Student: The target is the Stage 0 sporulation protein A homolog from Eubacteriales, possibly a single domain of it: MKRILIVDDSPDFLDALSYILKKHYEVTTAGGVAEAKAGLLTSAFDVICSDYYMADGTGLDLLEFCKQEKISVSFILMSATWEQHIVIEAKLYGAVFVEKTDSDLLSVIRENAD

The starting antibody Fv is: VH: QVQLVQSGAEVKKPGASVKVSCKASGYHFIMDQFHWVRQAPGQGLEWMGYIKALDGKTEYNQKFKDRVTMTRDTSTSTVYMELSSLRSEDTAVYYCARDHVLELEEYYWGQGTLVTVSS VL: DVVMTQSPLSLPVTLGQPASISCRSSQSLVKRYGKNELHWFQQRPGQSPRRLIYKASNRDSGVPDRFSGSGSGTDFTLKISRVEAEDVGVYYCSQSLKKPETFGGGTKVEIK

Computed backbone of the complex, before any changes:
Amino acid sequence: MKRILIVDDSPDFLDALSYILKKHYEVTTAGGVAEAKAGLLTSAFDVICSDYYMADGTGLDLLEFCKQEKISVSFILMSATWEQHIVIEAKLYGAVFVEKTDSDLLSVIRENAD
Amino acid sequence: QVQLVQSGAEVKKPGASVKVSCKASGYHFIMDQFHWVRQAPGQGLEWMGYIKALDGKTEYNQKFKDRVTMTRDTSTSTVYMELSSLRSEDTAVYYCARDHVLELEEYYWGQGTLVTVSS
Amino acid sequence: DVVMTQSPLSLPVTLGQPASISCRSSQSLVKRYGKNELHWFQQRPGQSPRRLIYKASNRDSGVPDRFSGSGSGTDFTLKISRVEAEDVGVYYCSQSLKKPETFGGGTKVEIK
Repeated sequence: MKRILIVDDSPDFLDALSYILKKHYEVTTAGGVAEAKAGLLTSAFDVICSDYYMADGTGLDLLEFCKQEKISVSFILMSATWEQHIVIEAKLYGAVFVEKTDSDLLSVIRENAD
Repeated sequence: QVQLVQSGAEVKKPGASVKVSCKASGYHFIMDQFHWVRQAPGQGLEWMGYIKALDGKTEYNQKFKDRVTMTRDTSTSTVYMELSSLRSEDTAVYYCARDHVLELEEYYWGQGTLVTVSS
Repeated sequence: DVVMTQSPLSLPVTLGQPASISCRSSQSLVKRYGKNELHWFQQRPGQSPRRLIYKASNRDSGVPDRFSGSGSGTDFTLKISRVEAEDVGVYYCSQSLKKPETFGGGTKVEIK
């Protein structure tokens, strides 16, 4: 069973997305950048789905951390809205971008987990 | 069952405004998009726009851009559509529809709100 | 705007027989991963619309398996394998790829 880390500082979003994904995946949640980094140092994941804007940093900070620590993982950056700079940053680091309310959100996650 | 309950029918004069409410029940309101679609008597469906519950961002059909405003109240799980400068051709049933992003096979419509614009 | 053209406009059907409705878009509706942003709705007399099919071929929750959707790109079909009396109403296709979202003109299904 593939392992997914969901990172977002919205408890409602974490609960909603994890509820759906747990039907098919082993899901771990983190409420911010610091918690996500701690999880990444202690467990292996196949996919990370991270919000971009969080109270203690950004999803880009987390993506850079994965590169620095040589953590091999499929990285999905999420944002509440489409922003060109986030899309460009995702491309530069080999991450996939998706809006959090995009009807393709689950499809993007599945395509990157399999 | 997930339900969308809309406010009651309204009769307005030309030039007035109307505000229709749509209250959602069920889970995960914050993740959903809410569409407003209208249907004039004997006619087909016309998309007016949507609002994202997450951040309140909207996208309007340009036909209505200057006259429509959509808002939401996350504390009551309610979305609103206000149409101003009403004309007789705005007489229609106005529907809200809920698009579940995380449960793709779930798409729900309100019961509709008849707005009649007459002099 | 993406124009959605349905045919036929009126479809008299015999109970228990198959029925087919066509929808054509003025632009390709293909999005990410080959999925098509084409949906089908049913509106029974005096009722609100109900979605039957999303993304061309997926049935909504609670929709009977006699309803099926197919097609890709610009050409799409809704089929009812065995028409029942409750299937009377107007059927609309819609696209959600481009804004404004647009509907076809409708196909009225009646029992002959």

Tutor: All structures and binding effects here are model predictions, and none has been measured.

Student: Numbering each chain sequentially, what does the first trial, LC E37H, do?

Tutor: It is predicted to be deleterious. LC E37, in CDR-L1, sits near target D104, so removing its negative charge might seem helpful. Yet the histidine variant has no reliable modelled pose, leaving no new contacts to examine. The glutamate may help organize the positive side chains around it, but that is only an inference. We keep the starting design as our template.

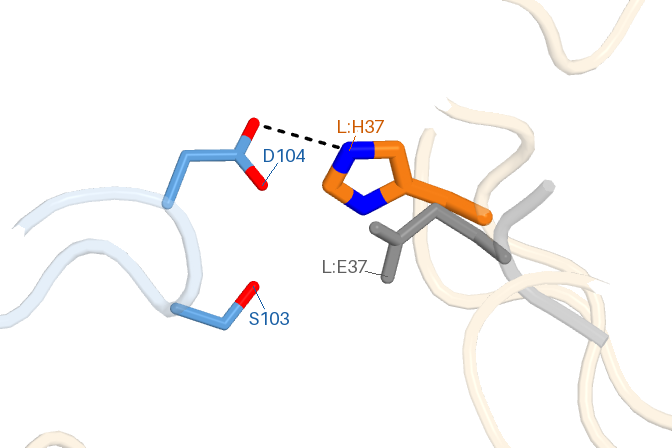
LC E37H is shown near target S103 and D104, with the old side chain gray, the new one orange and target residues blue. Dashes in these pictures mark polar contacts in a single prediction; the text goes by what most predictions agree on, which may be fewer bonds.

Student: What about LC K31N, in the same loop?

Tutor: That is predicted to be neutral. The lysine forms salt bridges with target D102 and D104 and rests against D104, whereas asparagine offers a hydrogen bond to D104. Nearby, LC K35 gains a salt bridge with target E111, LC Y33 trades contact with E111 for D104, and LC R32 leaves V108. The rearrangement may offset the lost charge. The template keeps its lysine.

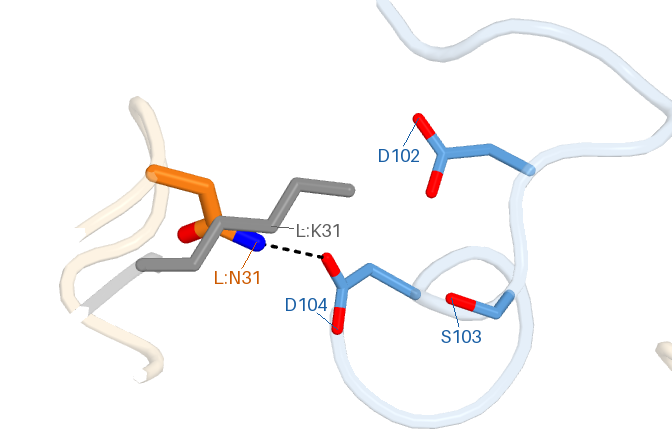
LC K31N is shown with target D102, S103 and D104.

Student: And LC R32K, which keeps the positive charge?

Tutor: Computed binding goes down sharply. The arginine pairs with target D102 and D104 while lying against D104 and V108. With lysine, the model cannot place the antibody with confidence. Charge alone seems insufficient: arginine's broad, flat guanidinium group can donate hydrogen bonds in several directions and also pack against a surface, which lysine does less well.

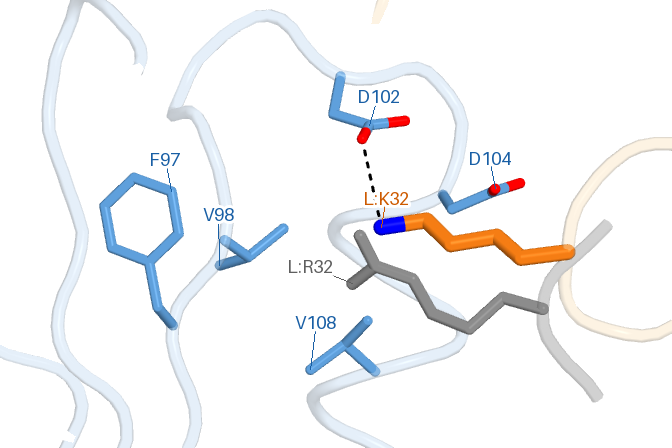
LC R32K is shown with target F97, V98, D102, D104 and V108.

Student: Moving to the other chain, how does HC T58A fare?

Tutor: It ranks better and becomes the template. Neither threonine nor alanine at this CDR-H2 position makes lasting contact with the target, and HC K52 even loses its salt bridge to target E99. The contacts do not explain the gain, though a subtle shift in the loop is possible.

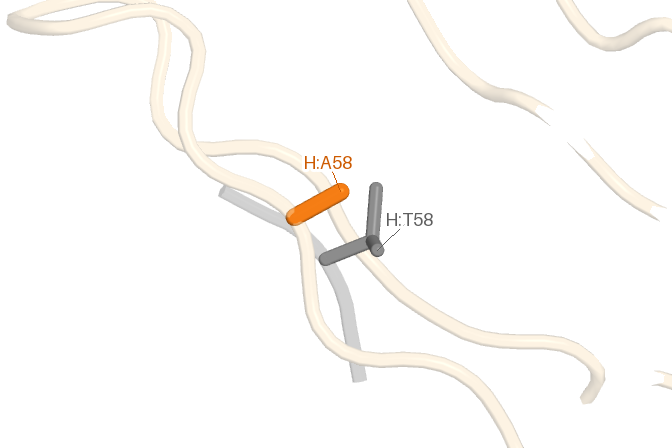
HC T58A is shown, with no target residue close enough to draw.

Student: What happens with HC I30M+L104F?

Tutor: The pair underperforms badly in silico. In the template, HC I30 in CDR-H1 just grazes target D12, and HC L104 in CDR-H3 sits against target S103. The variant yields no dependable pose. Phenylalanine may be too bulky beside S103, or methionine may unsettle CDR-H1, but this trial cannot separate the two. Neither is kept.

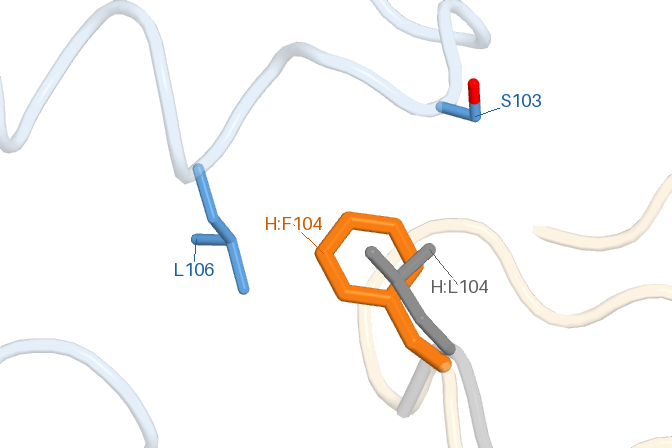
HC L104F is shown with target S103 and L106.

Student: How about HC L54A+L102P?

Tutor: That is computed to be strongly unfavorable. HC L54 normally covers target A80, K100 and T101, while HC L102 nestles among A16, L17, I20 and L106, a hydrophobic patch formed by the target's helices. No trustworthy pose emerges after the change. Alanine removes much of a nonpolar side chain, and proline both shortens the reach and constrains the CDR-H3 backbone. Either could be responsible, and both leucines stay.

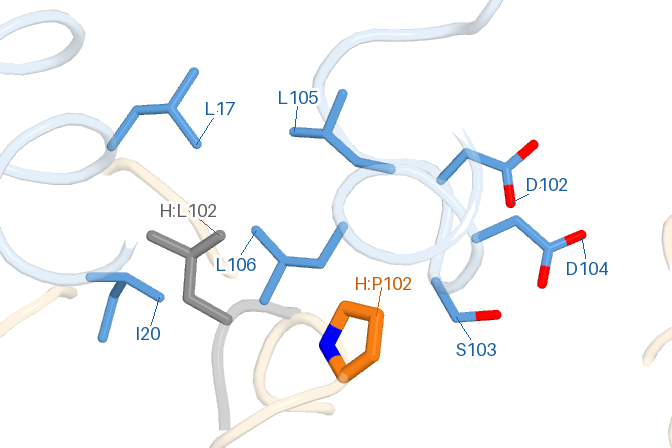
HC L102P is shown, with the variant laid onto the earlier design's pose, beside target L17, I20 and D102 through L106.

Student: What does HC H28S do?

Tutor: The ranking hardly moves. The histidine, in CDR-H1, leans on target A16, and the smaller serine makes no persistent contact. Since losing it costs little in the prediction, this contact is probably peripheral. The template is unchanged.

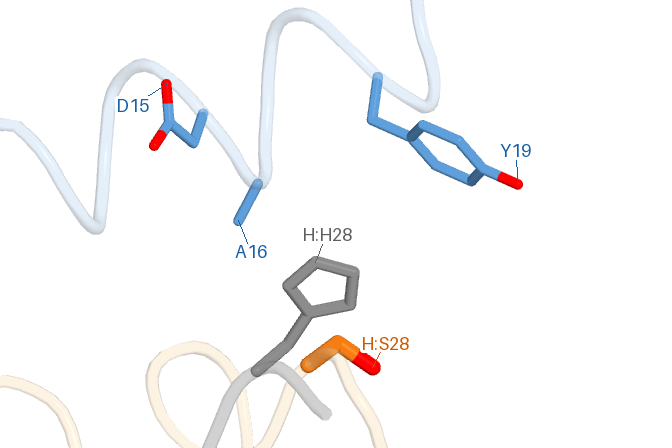
HC H28S is shown with target D15, A16 and Y19.

Student: And HC K57H?

Tutor: It ranks worse. Both side chains lie against target T81, so the local contact does not explain the drop. Elsewhere, HC K52 regains its salt bridge with target E99, while LC R32 stops packing against D104. Lysine's reach or charge may suit this CDR-H2 site better, so it stays. Notice that restoring a salt bridge does not guarantee a better prediction.

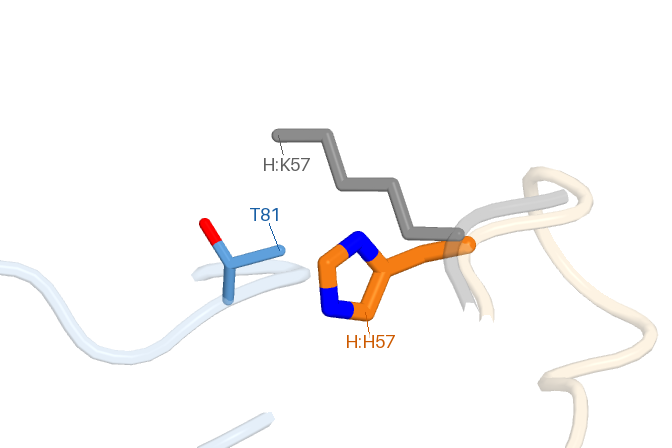
HC K57H is shown with target T81.

Student: What is the effect of HC Q33G?

Tutor: Computed binding goes down. This CDR-H1 glutamine hydrogen bonds to both the backbone and the side chain of target T101, and packs against it too. Glycine has no side chain and gives all of that up. HC K52 switches its hydrogen bond from the backbone of target A80 to T101, apparently without making up the loss. The mutation is dropped.

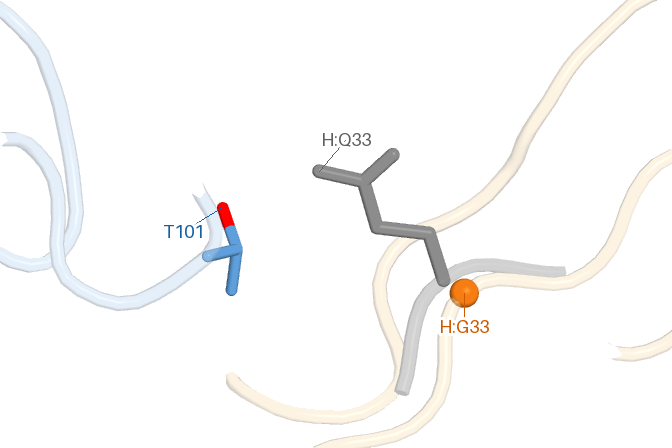
HC Q33G is shown with target T101.

Student: What about HC L54I?

Tutor: It is predicted to be neutral. Isoleucine covers target A80, K100 and T101 just as leucine does. These loop residues seem to accept an aliphatic side chain of that size with either branching pattern. Leucine remains in the template.

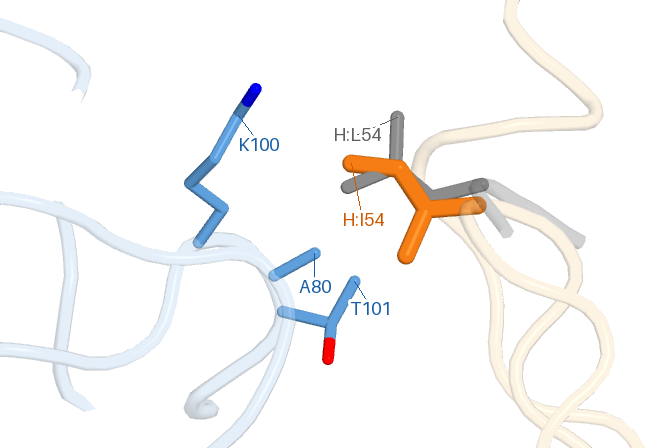
HC L54I is shown with target A80, K100 and T101.

Student: Back at HC position 33, how does Q33H do?

Tutor: It outperforms the template in silico and is carried forward. Histidine keeps glutamine's hydrogen bonds to the backbone and side chain of target T101, along with the packing. With the same contacts, the reason has to be inferred: a rigid ring may present its polar atoms with less freedom to lose on binding. That fits the glycine result, which also points to the value of a side chain engaging T101.

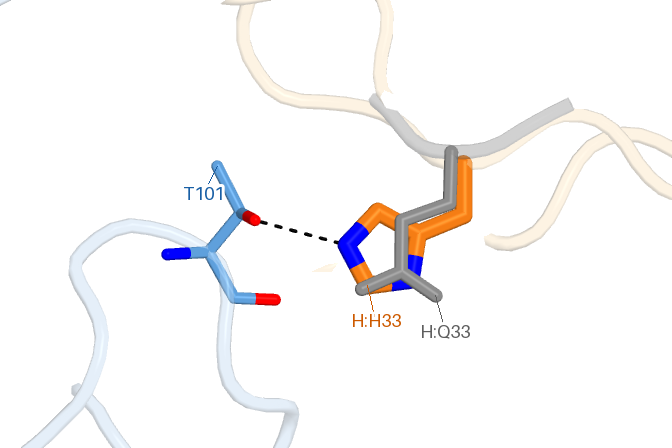
HC Q33H is shown with target T101.

Student: What comes of HC D99E + LC Y33F?

Tutor: The combination is predicted to be beneficial, and both mutations enter the template. HC D99, in CDR-H3, has no stable target contact, and the longer glutamate only brushes target S103. LC Y33 lies along target S107, V108 and E111. Phenylalanine keeps those contacts and adds D104, suggesting that the ring can do the job on this helix without a hydroxyl. Meanwhile, LC K35 gains a salt bridge to D104 as LC R32 loses its own. Neither mutation is tried alone, so the credit belongs to the pair.

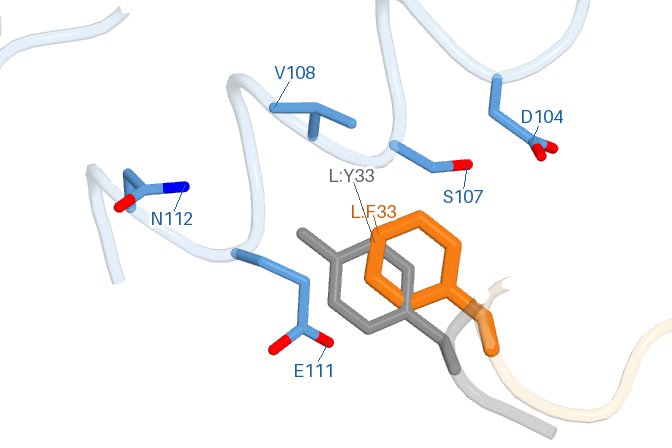
LC Y33F is shown with target D104, S107, V108, E111 and N112.

Student: And HC H33N+K52F?

Tutor: Computed binding stays about level. Asparagine keeps the hydrogen bond to the backbone of target T101 but loses histidine's side-chain bond and packing. Phenylalanine exchanges lysine's hydrogen bond to the backbone of target A80 for packing on K100 and T101. HC Y50 now hydrogen bonds to and rests on T101, and HC L54 reaches target F13. Against that, HC H28 leaves target A16 and Y19, and HC M31 leaves A16. The gains and losses seem to cancel, and the template stands.

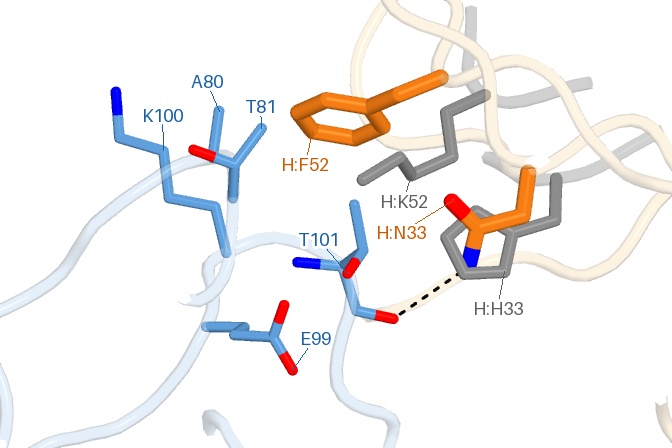
HC H33N+K52F is shown with target A80, T81, E99, K100 and T101.

Student: What does HC K52F do alone?

Tutor: It ranks far worse. The bond to target A80 again gives way to packing, this time only on T101. HC H33 loses its hydrogen bond to the T101 side chain, and HC H28 comes off target A16 and Y19, although LC R32 gains salt bridges with D102 and D104. The previous trial shows that phenylalanine is tolerated when HC position 33 is asparagine. Perhaps the phenylalanine and histidine rings crowd each other around T101, while the smaller asparagine leaves room.

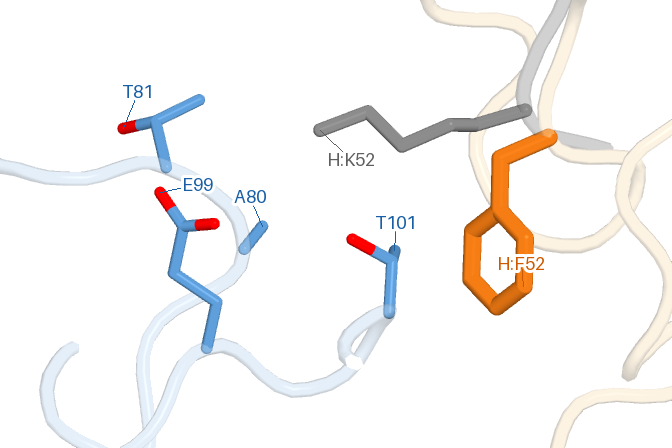
HC K52F is shown with target A80, T81, E99 and T101.

Student: Which design comes out best overall?

Tutor: The one carrying HC Q33H+T58A+D99E and LC Y33F. It ranks far better than the start, and its interface is predicted with confidence.

Its sequence is: VH: QVQLVQSGAEVKKPGASVKVSCKASGYHFIMDHFHWVRQAPGQGLEWMGYIKALDGKAEYNQKFKDRVTMTRDTSTSTVYMELSSLRSEDTAVYYCAREHVLELEEYYWGQGTLVTVSS VL: DVVMTQSPLSLPVTLGQPASISCRSSQSLVKRFGKNELHWFQQRPGQSPRRLIYKASNRDSGVPDRFSGSGSGTDFTLKISRVEAEDVGVYYCSQSLKKPETFGGGTKVEIK

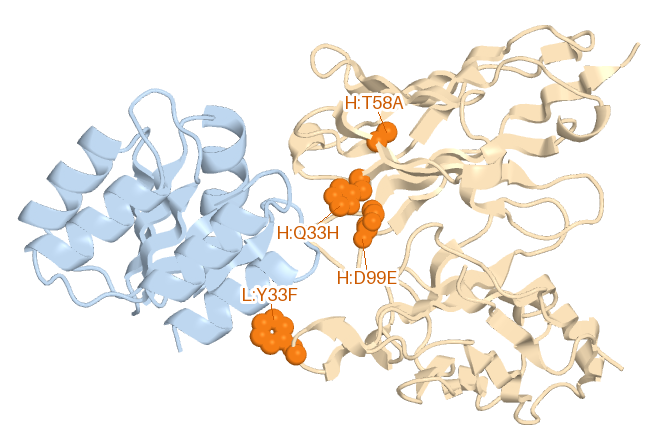
The final complex is shown with the target pale blue, the binder pale orange and the side chains that differ from the start as orange spheres.

Student: So what does this target want from a binder?

Tutor: The predictions favor a side chain at HC 33 that both hydrogen bonds to and packs against target T101, with histidine the best of those tried. Around it, they favor leucine or isoleucine at HC 54, lysine at HC 52 to reach the A80 backbone, and lysine at HC 57 beside T81. The best design also covers the target's hydrophobic helical patch with HC M31 and L102, though neither is tested alone.

Near target D102 and D104, the modelled interface uses positive side chains at LC 31, 35 and 55, although LC 31 tolerates asparagine. LC 32 favors arginine, which in the best design packs on target D104 and V108 and hydrogen bonds to the F97 backbone. An aromatic ring at LC 33 lies along the same helix. Away from the target, alanine is favored over threonine at HC 58.

The predictions argue against LC R32K, LC E37H, HC Q33G, HC K57H, and phenylalanine at HC 52 beside histidine at HC 33. They also disfavor HC I30M+L104F and HC L54A+L102P as pairs. Throughout, a side chain's shape and its fit with its neighbors appear to matter more than simply matching charges.